Designing a minibinder for a Rieske domain-containing protein from Caldivirga

The most striking feature of this site is a pair of neighbouring phenylalanines on a loop near the end of the target chain, two large greasy rings for a binder to cover. The target is a Rieske domain-containing protein from an unclassified Caldivirga, and the binder is a 92-residue helical minibinder. No measured affinities stand behind what follows; structures and outcomes alike are computed predictions.

Target sequence: MWIAILSSREVKRGRPYRVQRMGEDMVFWRDGDGKIMALRNYCPHRQALLSQGKVVNGLIQCPYHGFEFDGAGNVVHVPAMGRSQKPPSYLKAKSYTLYEQYGIVWMWYGPGQPEAPPKFFDDLKEGIL
Starting binder sequence: QSYFEEYEERALEAIEKAKKGEQPTKEDIKYIFFGIASYAIRDDADPELLEELIDAFEELAPKKEGLNEENLRRAMEYLKQLLKLFKAKAQQ

Here is the predicted structure of the unmutated complex.
Amino acid sequence: MWIAILSSREVKRGRPYRVQRMGEDMVFWRDGDGKIMALRNYCPHRQALLSQGKVVNGLIQCPYHGFEFDGAGNVVHVPAMGRSQKPPSYLKAKSYTLYEQYGIVWMWYGPGQPEAPPKFFDDLKEGIL
Amino acid sequence: QSYFEEYEERALEAIEKAKKGEQPTKEDIKYIFFGIASYAIRDDADPELLEELIDAFEELAPKKEGLNEENLRRAMEYLKQLLKLFKAKAQQ
């Protein structure tokens, strides 16, 4: 089901935000467009805490070797390899399905495929989008 | 502090307003709903407060004019599922 995991205001631009809820240790951040992102709070390389890293160009950077991850958990950049080299595809962090509406970050929790994001009260009656 | 407390505080204010005979706004109903949604996942959630919030929503929301019936039905079904999740969490 979709759960209200965070208030939108808890996740600032430019820094990671650690959340330990519902048996998950997670890191949240915002990308360059302000879109909410989350990964399991462990870098798949050496299990460093991603929340102790930085937000760099909308990516989360691991504090140990500087591996930069997107919101899908892919390694996008490794500083030691330079920008033109292809990063290792086998390093993937666990990601989460998120939806941001009503001042709330919603997270899909539980087994199965994510359902459509929840619709509540105001968006259907007025058609005001 | 967490901004979830704002939803909970406004939910309780809306309930108190209704007890005084004031008509809740659509916004009040929305805050009660989102107050429940955020409160139920807290590690320190009080079962009595959660039930009070759910009872208030079930009493007030169907009576409020101008709420979309399909949205209200989805909200009610969501609270039913959320209560199941809360009970499962509380047994751990």
């Amino acid at each position: 089901m979709w759960i209200a995991i965070l208030s939108s205001r808890e996740v600032k631009r430019g820094r990671p935000y650690r959340v330990q809820r519902m048996g998950e240790d997670m890191v949240f951040w915002r990308d360059g467009d302000g879109k909410i992102m989350a990964l399991r709070n462990y870098c798949p390389h050496r299990q460093a805490l991603l929340s102790q890293g930085k937000v760099v160009n909308g990516l989360i950077q691991c504090p140990y070797h500087g591996f930069e991850f997107d919101g899908a958990g892919n390694v996008v950049h490794v500083p030691a390899m330079g920008r033109s080299q292809k990063p290792p595809s086998y390093l993937k962090a666990k990601s989460y399905t998120l939806y941001e509406q009503y001042g709330i970050v919603w997270m899909w929790y539980g087994p199965g495929q994510p359902e459509a994001p929840p619709k509540f009260f105001d968006d259907l009656k007025e058609g005001i989008l | 502090q967490s901004y979830f407390e704002e939803y909970e505080e406004r939910a309780l204010e809306a309930i108190e307003k209704a007890k005084k005979g004031e008509q809740p706004t659509k916004e009040d109903i929305k805050y009660i709903f989102f107050g429940i949604a955020s409160y139920a996942i807290r590690d320190d959630a009080d079962p009595e407060l959660l039930e009070e919030l759910i009872d208030a929503f079930e009493e007030l929301a169907p009576k409020k004019e101008g709420l979309n019936e399909e949205n209200l039905r989805r909200a009610m079904e969501y609270l039913k599922q959320l209560l199941k999740l809360f009970k499962a969490k509380a047994q751990q």

The two rings are the target's F120 and F121. In the starting model, binder residues I29, F33, F57, N71 and A75 gather around F121. Next to them, binder F34 covers the target's Y102, I104, W106 and F120. At the other end, binder Q81, L82 and L85 sit against the target's M1. Each design below changes the incumbent, the best binder so far, and replaces it only if predicted to bind better.

Does K to Y at position 26, together with Q to Y at position 81, help or hurt predicted binding? On helix 2, K26 has no steady contact with the target; on helix 4, Q81 packs against the target's M1.
Result: predicted to hurt, and badly. Y26 reaches the target's F121 and L124 and hydrogen-bonds to D123, while Y81 stays on M1. But binder F4 loses A4, F34 loses F120 and F57 loses F121. The added bulk may disturb older packing, though the pair doesn't show which substitution is to blame. The incumbent stays.

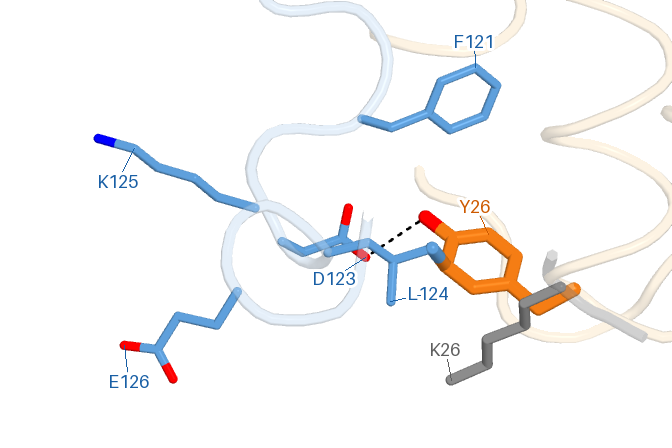
K to Y at position 26, old side chain in gray and new one in orange, with the target's F121, D123, L124, K125 and E126 in blue. Here and below, any dashes link polar atoms that lie close in one sampled model; the text follows the consensus of the predictions, so the two can differ.

Which is predicted to bind more strongly, the incumbent or a variant with L to R at position 67 and L to I at position 85? L67, in a loop, just grazes the target's F121. L85, on helix 4, packs on M1, M22 and Y109.
Result: the incumbent is predicted to be stronger. I85 keeps only M1, and R67 makes only a glancing contact with D123. Binder F4 also loses A4 and I5, and F57 loses F121. Isoleucine's different shape may fill this patch less well, but the arginine arrives with it. Neither is kept.

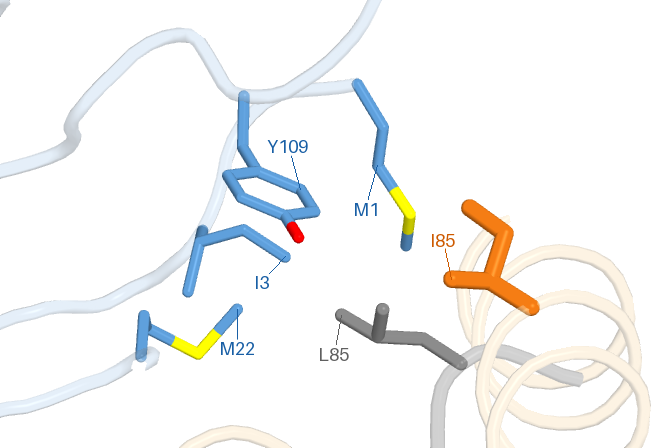
L to I at position 85, with the target's M1, I3, M22 and Y109.

Is the binder expected to attach better after E to P at position 27, F to K at position 34 and N to H at position 68? E27 and N68 have no steady contact; F34, on helix 2, covers the target's Y102, I104, W106 and F120.
Result: no, it is expected to attach less well. The binder shifts, and K34 lands on I128 and L129. K30 gains G127, and I41 gains R21 and a backbone-to-backbone hydrogen bond with M22, but F4 loses A4 and I5, and Y7 loses I104. A charged lysine probably suits the greasy patch under F34 poorly, though three changes share the result. The incumbent is unchanged.

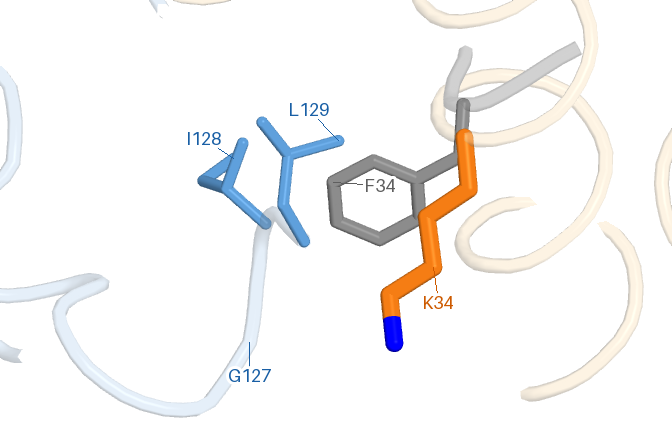
F to K at position 34, the old binder laid onto the new pose, with the target's G127, I128 and L129.

If we swap in F to V at position 34 and K to E at position 89, does the binder hold on any differently in the model? F34 covers the same four target residues as before, and K89, near the end of helix 4, only brushes M22.
Result: yes, it is predicted to lose much of its hold. V34 is left grazing I104. E89 packs on M22 and hydrogen-bonds to Y109, and L85 picks up I3, while F4 loses A4. The contacts don't settle which substitution costs so much. Both are dropped.

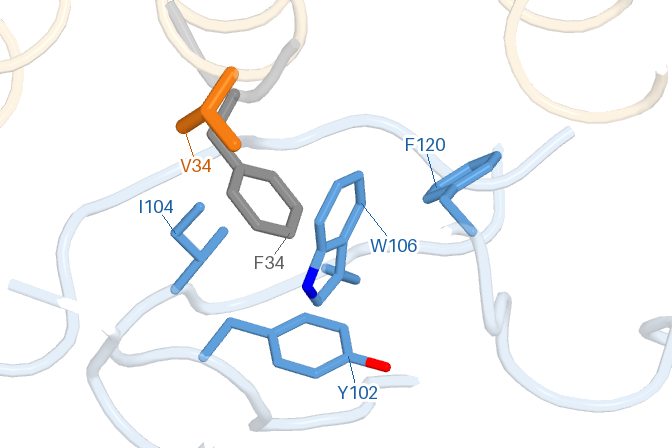
F to V at position 34, with the target's Y102, I104, W106 and F120.

Is A to N at position 37, with L to P at position 72, likely to be harmful? A37, on helix 2, lightly touches the target's A4; L72, on helix 4, lightly touches F121.
Result: no, likely neutral. The N37 side chain hydrogen-bonds to the backbone of A4, and D43 does the same with G23. I41 gains R21 and a backbone-to-backbone bond with M22. Against that, P72 loses its touch, Y7 loses I104, and F34 loses Y102 and W106. Gains and losses may simply cancel. The incumbent stays.

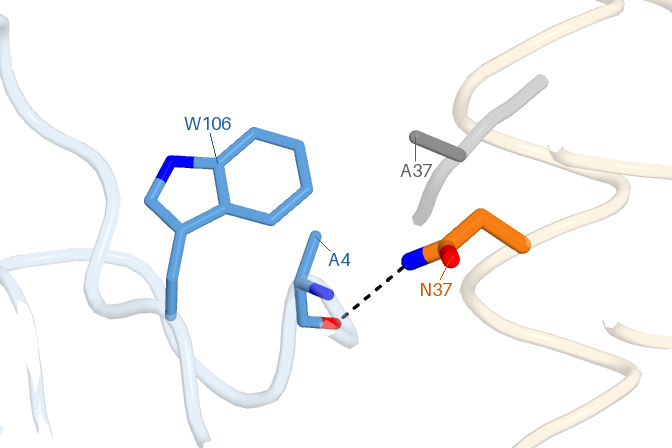
A to N at position 37, with the target's A4 and W106.

Verdict on I to F at position 29 with Q to F at position 81? I29, on helix 2, packs on the target's F121, and Q81 packs on M1.
Result: detrimental, by a wide margin, in the prediction. The model finds no placement that can be trusted, so there are no contacts from which to argue a cause. The incumbent holds its place.

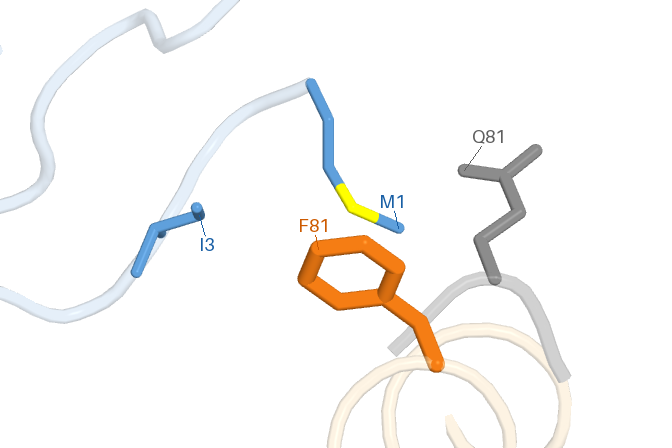
Q to F at position 81, with the target's M1 and I3.

Does E to Y at position 6, with K to L at position 26, help or hurt predicted binding? E6, on helix 1, barely meets the target's R9, and K26 has no steady partner.
Result: neither; the two are predicted to be about equal. Y6 now packs on the target's L129, while L26 still finds nothing steady. The contacts don't explain why the extra one brings no gain. The incumbent is kept.

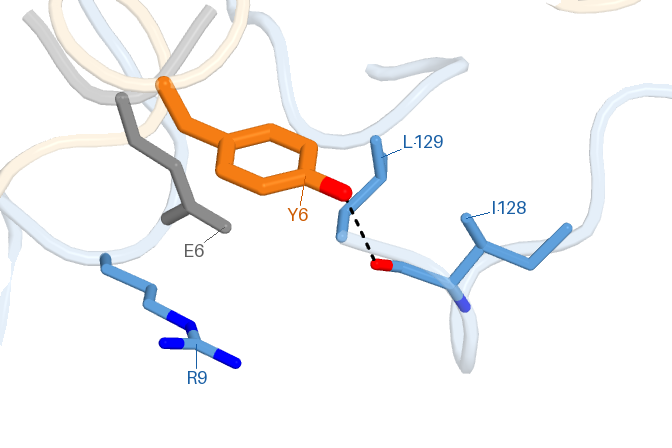
E to Y at position 6, with the target's R9, I128 and L129.

How does a design with S to E at position 2, Y to F at position 3 and F to I at position 33 rank against the incumbent? S2 brushes the target's E10, Y3 packs on S7 and R9, and F33 packs on both F120 and F121.
Result: the incumbent is predicted to bind more strongly. F3 rests on S7 and E10, and I33 keeps only F121. Binder I29 and F57 lose F121, A75 trades it for F120, and K89 gains a hydrogen bond to Y109. E2 has no steady contact, perhaps because its negative charge is repelled by the target's E10. None of the three is carried forward.

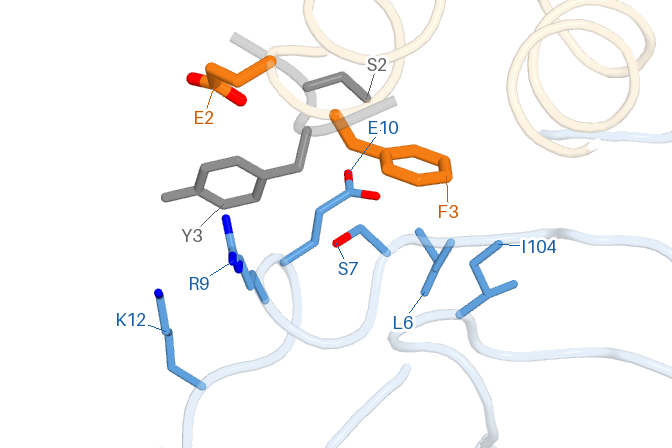
Y to F at position 3 and S to E at position 2, with the target's L6, S7, R9, E10, K12 and I104.

Would the binder be expected to attach better after F to W at position 57 and Y to M at position 78? F57, on helix 3, packs on the target's F121. Y78, on helix 4, packs on M1 and F120, and its side chain hydrogen-bonds to the backbone of W2.
Result: no, it is expected to attach far less well. The modelled complex is too uncertain to read contacts from. Methionine cannot replace tyrosine's hydrogen bond, which may contribute, but the tryptophan is not ruled out. The incumbent remains.

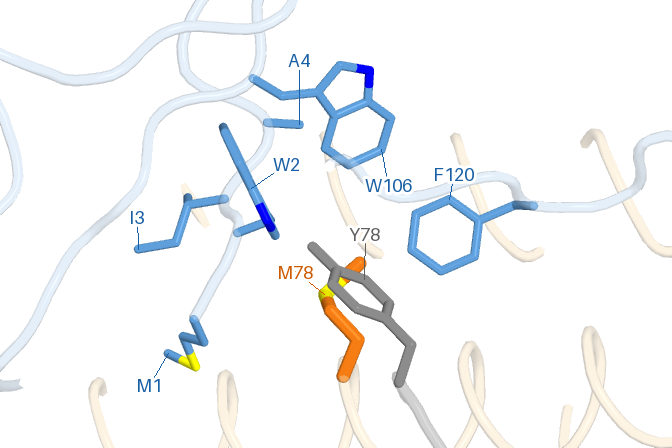
Y to M at position 78, with the target's M1, W2, I3, A4, W106 and F120.

Does the modelled binder hold on differently with Y to S at position 7, F to S at position 33 and L to K at position 67? The Y7 side chain hydrogen-bonds to the backbone of the target's Y102 and G103 and packs on I104. F33 packs on F120 and F121, and L67 grazes F121.
Result: yes, it is predicted to lose hold. The pose shifts, S7 touches nothing steadily, S33 keeps only F121, and K67 skims D122. Y3 gains I128, F34 swaps Y102 for F121, and I41 gains R21, while F4 loses S7 and I29 loses F121. Serine is probably too small to do tyrosine's work at position 7, though the other changes may matter too. The incumbent stays.

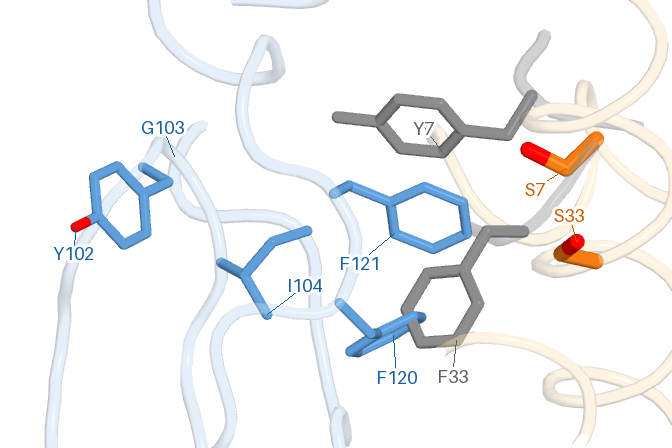
Y to S at position 7 and F to S at position 33, with the target's Y102, G103, I104, F120 and F121.

Is F to L at both position 33 and position 34 likely to be harmful? F33 packs on the target's F120 and F121; F34 covers Y102, I104, W106 and F120.
Result: no, likely neutral. L33 merely brushes L124, but L34 keeps Y102, I104 and W106. A37 gains W106 and A75 gains F120, while I29, F57 and N71 lose F121. Leucine is still greasy, which may be enough to keep the patch at position 34 covered. With no predicted gain, the incumbent stands.

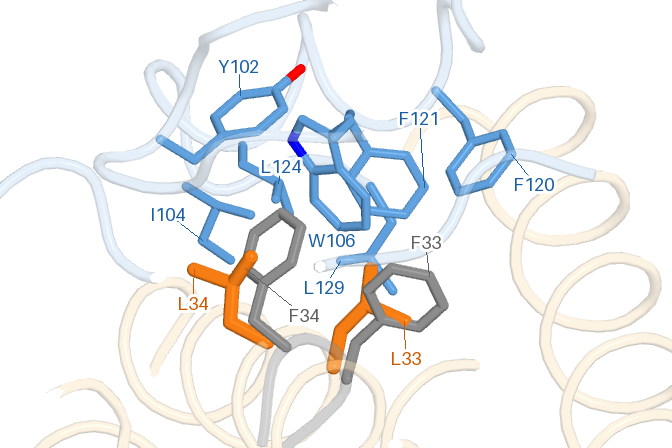
F to L at positions 34 and 33, with the target's Y102, I104, W106, F120, F121, L124 and L129.

Verdict on Y to W at position 3 with F to A at position 34? Y3 packs on the target's S7 and R9, and F34 on its usual four residues.
Result: neutral, as predicted. W3 hydrogen-bonds to S7 and packs on S7, G127 and I128, while A34 touches only L129. The Y7 side chain bonds to the backbone of G127 and packs on I128 but leaves I104. K30 gains F121, F4 loses I5 and I29 loses F121. The larger tryptophan may make up for the smaller alanine. The incumbent is retained.

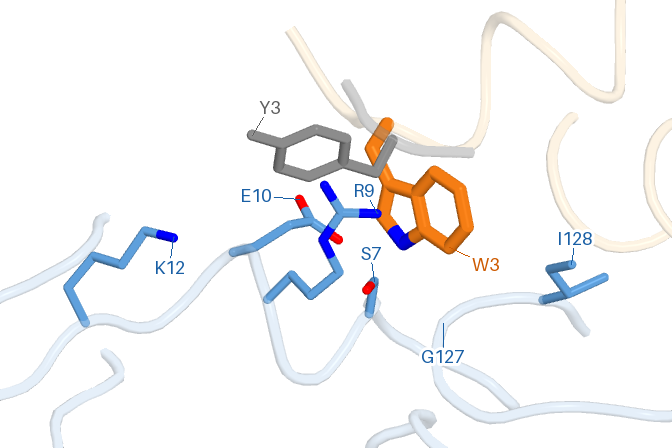
Y to W at position 3, with the target's S7, R9, E10, K12, G127 and I128.

Does L to V at position 67, with Q to F at position 81, help or hurt predicted binding? L67 grazes the target's F121, and Q81 packs on M1.
Result: predicted to hurt, severely. Again the model cannot place the binder reliably, so the contacts offer no explanation. Q to F at position 81 also appears in the earlier design that could not be placed, which raises suspicion without proving it. The incumbent is untouched.

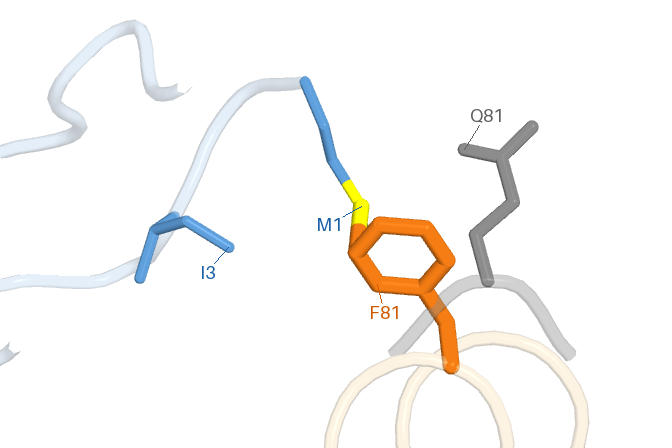
Q to F at position 81, with the target's M1 and I3.

Which is predicted to be stronger, the incumbent or a design with F to H at position 33 and S to N at position 38? F33 packs on the target's F120 and F121, and S38 only brushes A4.
Result: the incumbent. The binder shifts, H33 sits on F120 and L129, and N38 touches nothing steadily. I41 gains a backbone-to-backbone bond with M22, and the side chains of D43 and Y78 bond to the backbone of G23 and A4. F4 loses A4, Y7 loses I104 and I29 loses F121. Histidine is more polar than phenylalanine and may suit the greasy rings less. Neither substitution is kept.

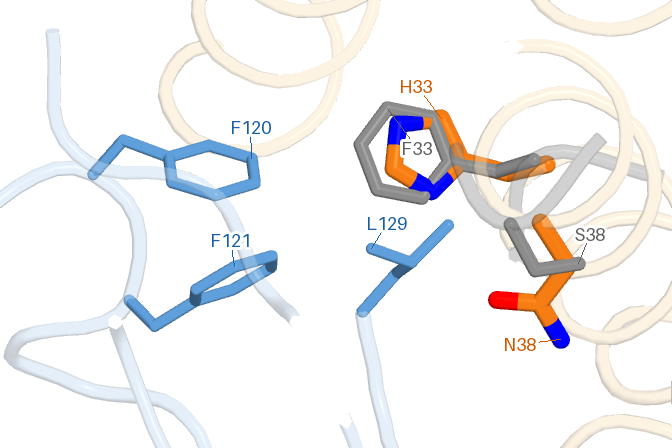
F to H at position 33 and S to N at position 38, the old binder laid onto the new pose, with the target's F120, F121 and L129.

Is the binder expected to attach better after E to M at position 27, L to V at position 72 and L to F at position 85? E27 has no steady contact, L72 grazes the target's F121, and L85 packs on M1, M22 and Y109.
Result: yes, it is expected to attach better. M27 packs on L124, K125 and E126. F85 keeps all three partners and adds I3, V72 grazes F121 as before, and Q81 loses M1. A larger aromatic ring may cover more of the patch around M1, but the three share the credit. All three carry forward in the new incumbent.

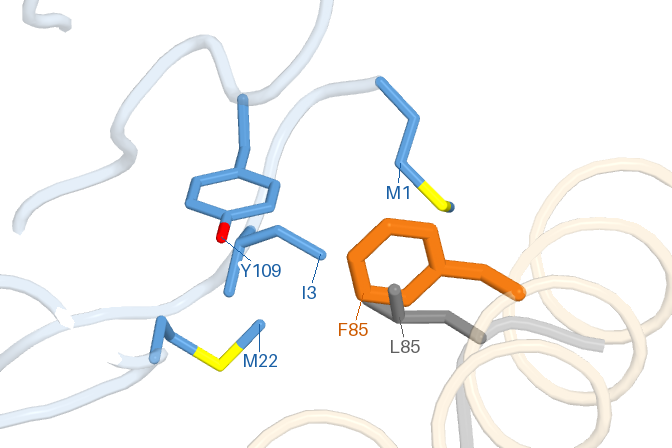
L to F at position 85, with the target's M1, I3, M22 and Y109.

If K to F at position 26, F to L at position 57 and L to W at position 67 go in, does the modelled hold change? In this incumbent K26 packs on the target's L124, F57 on F121, and L67 brushes L124.
Result: yes, it is predicted to loosen. F26 moves onto F121, but L57 and W67 have no steady contact. F34 loses F120, F85 loses I3, and R74 loses a side-chain hydrogen bond to the backbone of K119. The smaller leucine may no longer reach F121, though the three changes are not separated. The incumbent stays.

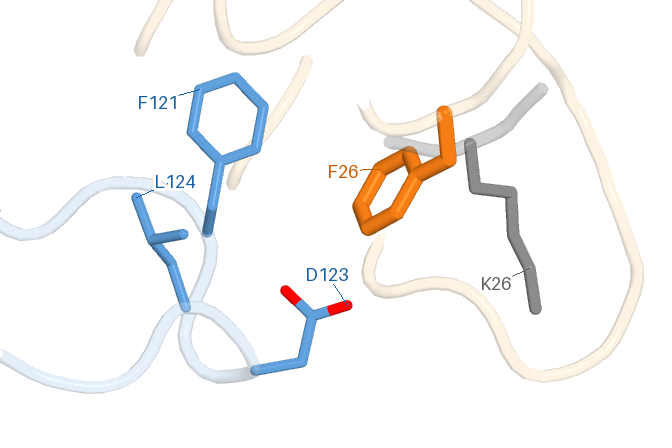
K to F at position 26, with the target's F121, D123 and L124.

Is E to L at position 6, with I to V at position 41, likely to be harmful? E6 has no steady contact here, and I41, on helix 2, packs on the target's I5 and M22.
Result: no, likely beneficial. L6 packs on L129. V41 holds I5 and M22, adds R21, and forms a backbone-to-backbone hydrogen bond with M22. S2 hydrogen-bonds to R21, Y3 gains E10 and F4 gains R21, while K30 loses L129 and F34 loses Y102 and F120. A greasy leucine suits L129, which may be part of the gain. Both substitutions join the incumbent.

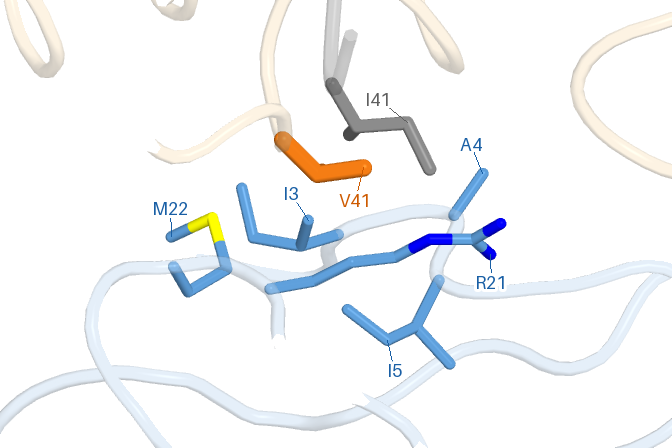
I to V at position 41, with the target's I3, A4, I5, R21 and M22.

Verdict on A to I at position 37 with D to T at position 43? A37 barely meets the target's A4, while the D43 side chain, in a loop, hydrogen-bonds to the backbone of M22 and G23.
Result: strongly detrimental, according to the prediction. I37 packs on A4, but T43 has no steady contact. M27 gains K125, Y31 hydrogen-bonds to E126 and F34 regains F120, while Y3 loses E10, F4 loses R21 and Y7 loses I104. Threonine is shorter than aspartate and uncharged, so it may be unable to replace those bonds; the isoleucine could also contribute. The incumbent stays.

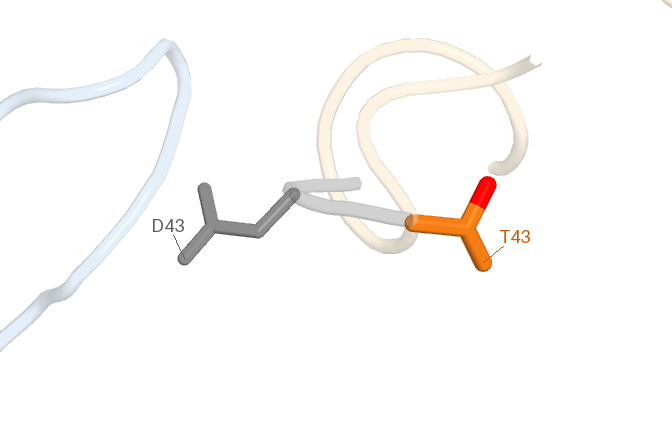
D to T at position 43, the old binder laid onto the new pose, with no target residue close enough to be drawn.

Do Y to I at position 31, Q to K at position 81 and Q to A at position 91 help or hurt predicted binding? Y31, on helix 2, packs on the target's G127 and L129; Q81 just brushes M1, and Q91 touches nothing steadily.
Result: predicted to hurt, by a large margin. I31 loses both partners, K81 still brushes M1, and A91 remains without contact. Y7 gains I128 and N71 hydrogen-bonds to D123. Isoleucine lacks tyrosine's size and ring, a likely part of the loss, though not an isolated one. The incumbent is kept.

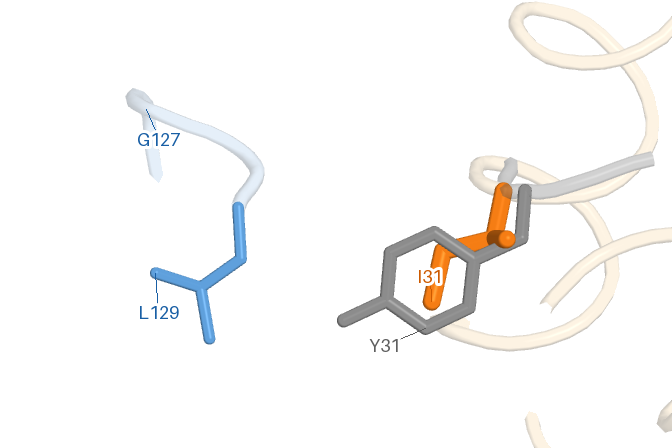
Y to I at position 31, with the target's G127 and L129.

The overall best is therefore the design that brought in L6 and V41, on top of M27, V72 and F85. It is predicted to bind far more strongly than the starting binder.

Final binder sequence: QSYFELYEERALEAIEKAKKGEQPTKMDIKYIFFGIASYAVRDDADPELLEELIDAFEELAPKKEGLNEENVRRAMEYLKQLLKFFKAKAQQ

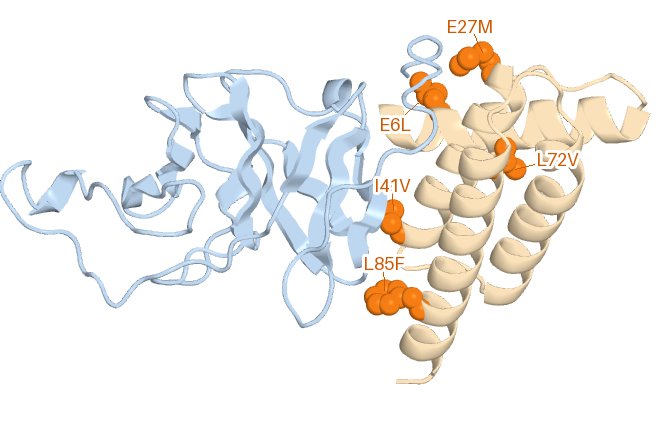
The whole final complex, target in pale blue and binder in pale orange, with the side chains that differ from the start as orange spheres.

What does this target want from a binder? Above all, the predictions favor greasy cover for its exposed rings and its first strand. Around the target's F120 and F121, binder F33, F57 and A75 do much of the work. Position 33 tolerates leucine alongside a leucine at 34, while the designs with serine, histidine or isoleucine there all fall back. F57 is best left alone, since both designs that change it lose. Position 34 is more forgiving: leucine and alanine each appear in a design that breaks even, but the designs with lysine or valine do worse.

Around the target's M1 and M22, a phenylalanine at position 85 looks better than leucine or isoleucine, and valine at 41 fits beside I5 and M22. Near the tail, leucine at position 6, methionine at 27 and tyrosine at 31 meet the stretch from E126 to L129. The side chains of Y7, D43 and Y78 matter differently, by hydrogen-bonding to the target's backbone, and every design that replaces one of them is predicted to lose.

What to avoid: an acidic residue at position 2 facing the target's E10, and changes at Q81, since all four designs that alter it do far worse. Most of these substitutions were tested in company, so the advice marks where to be careful and does not prove what any single residue contributes.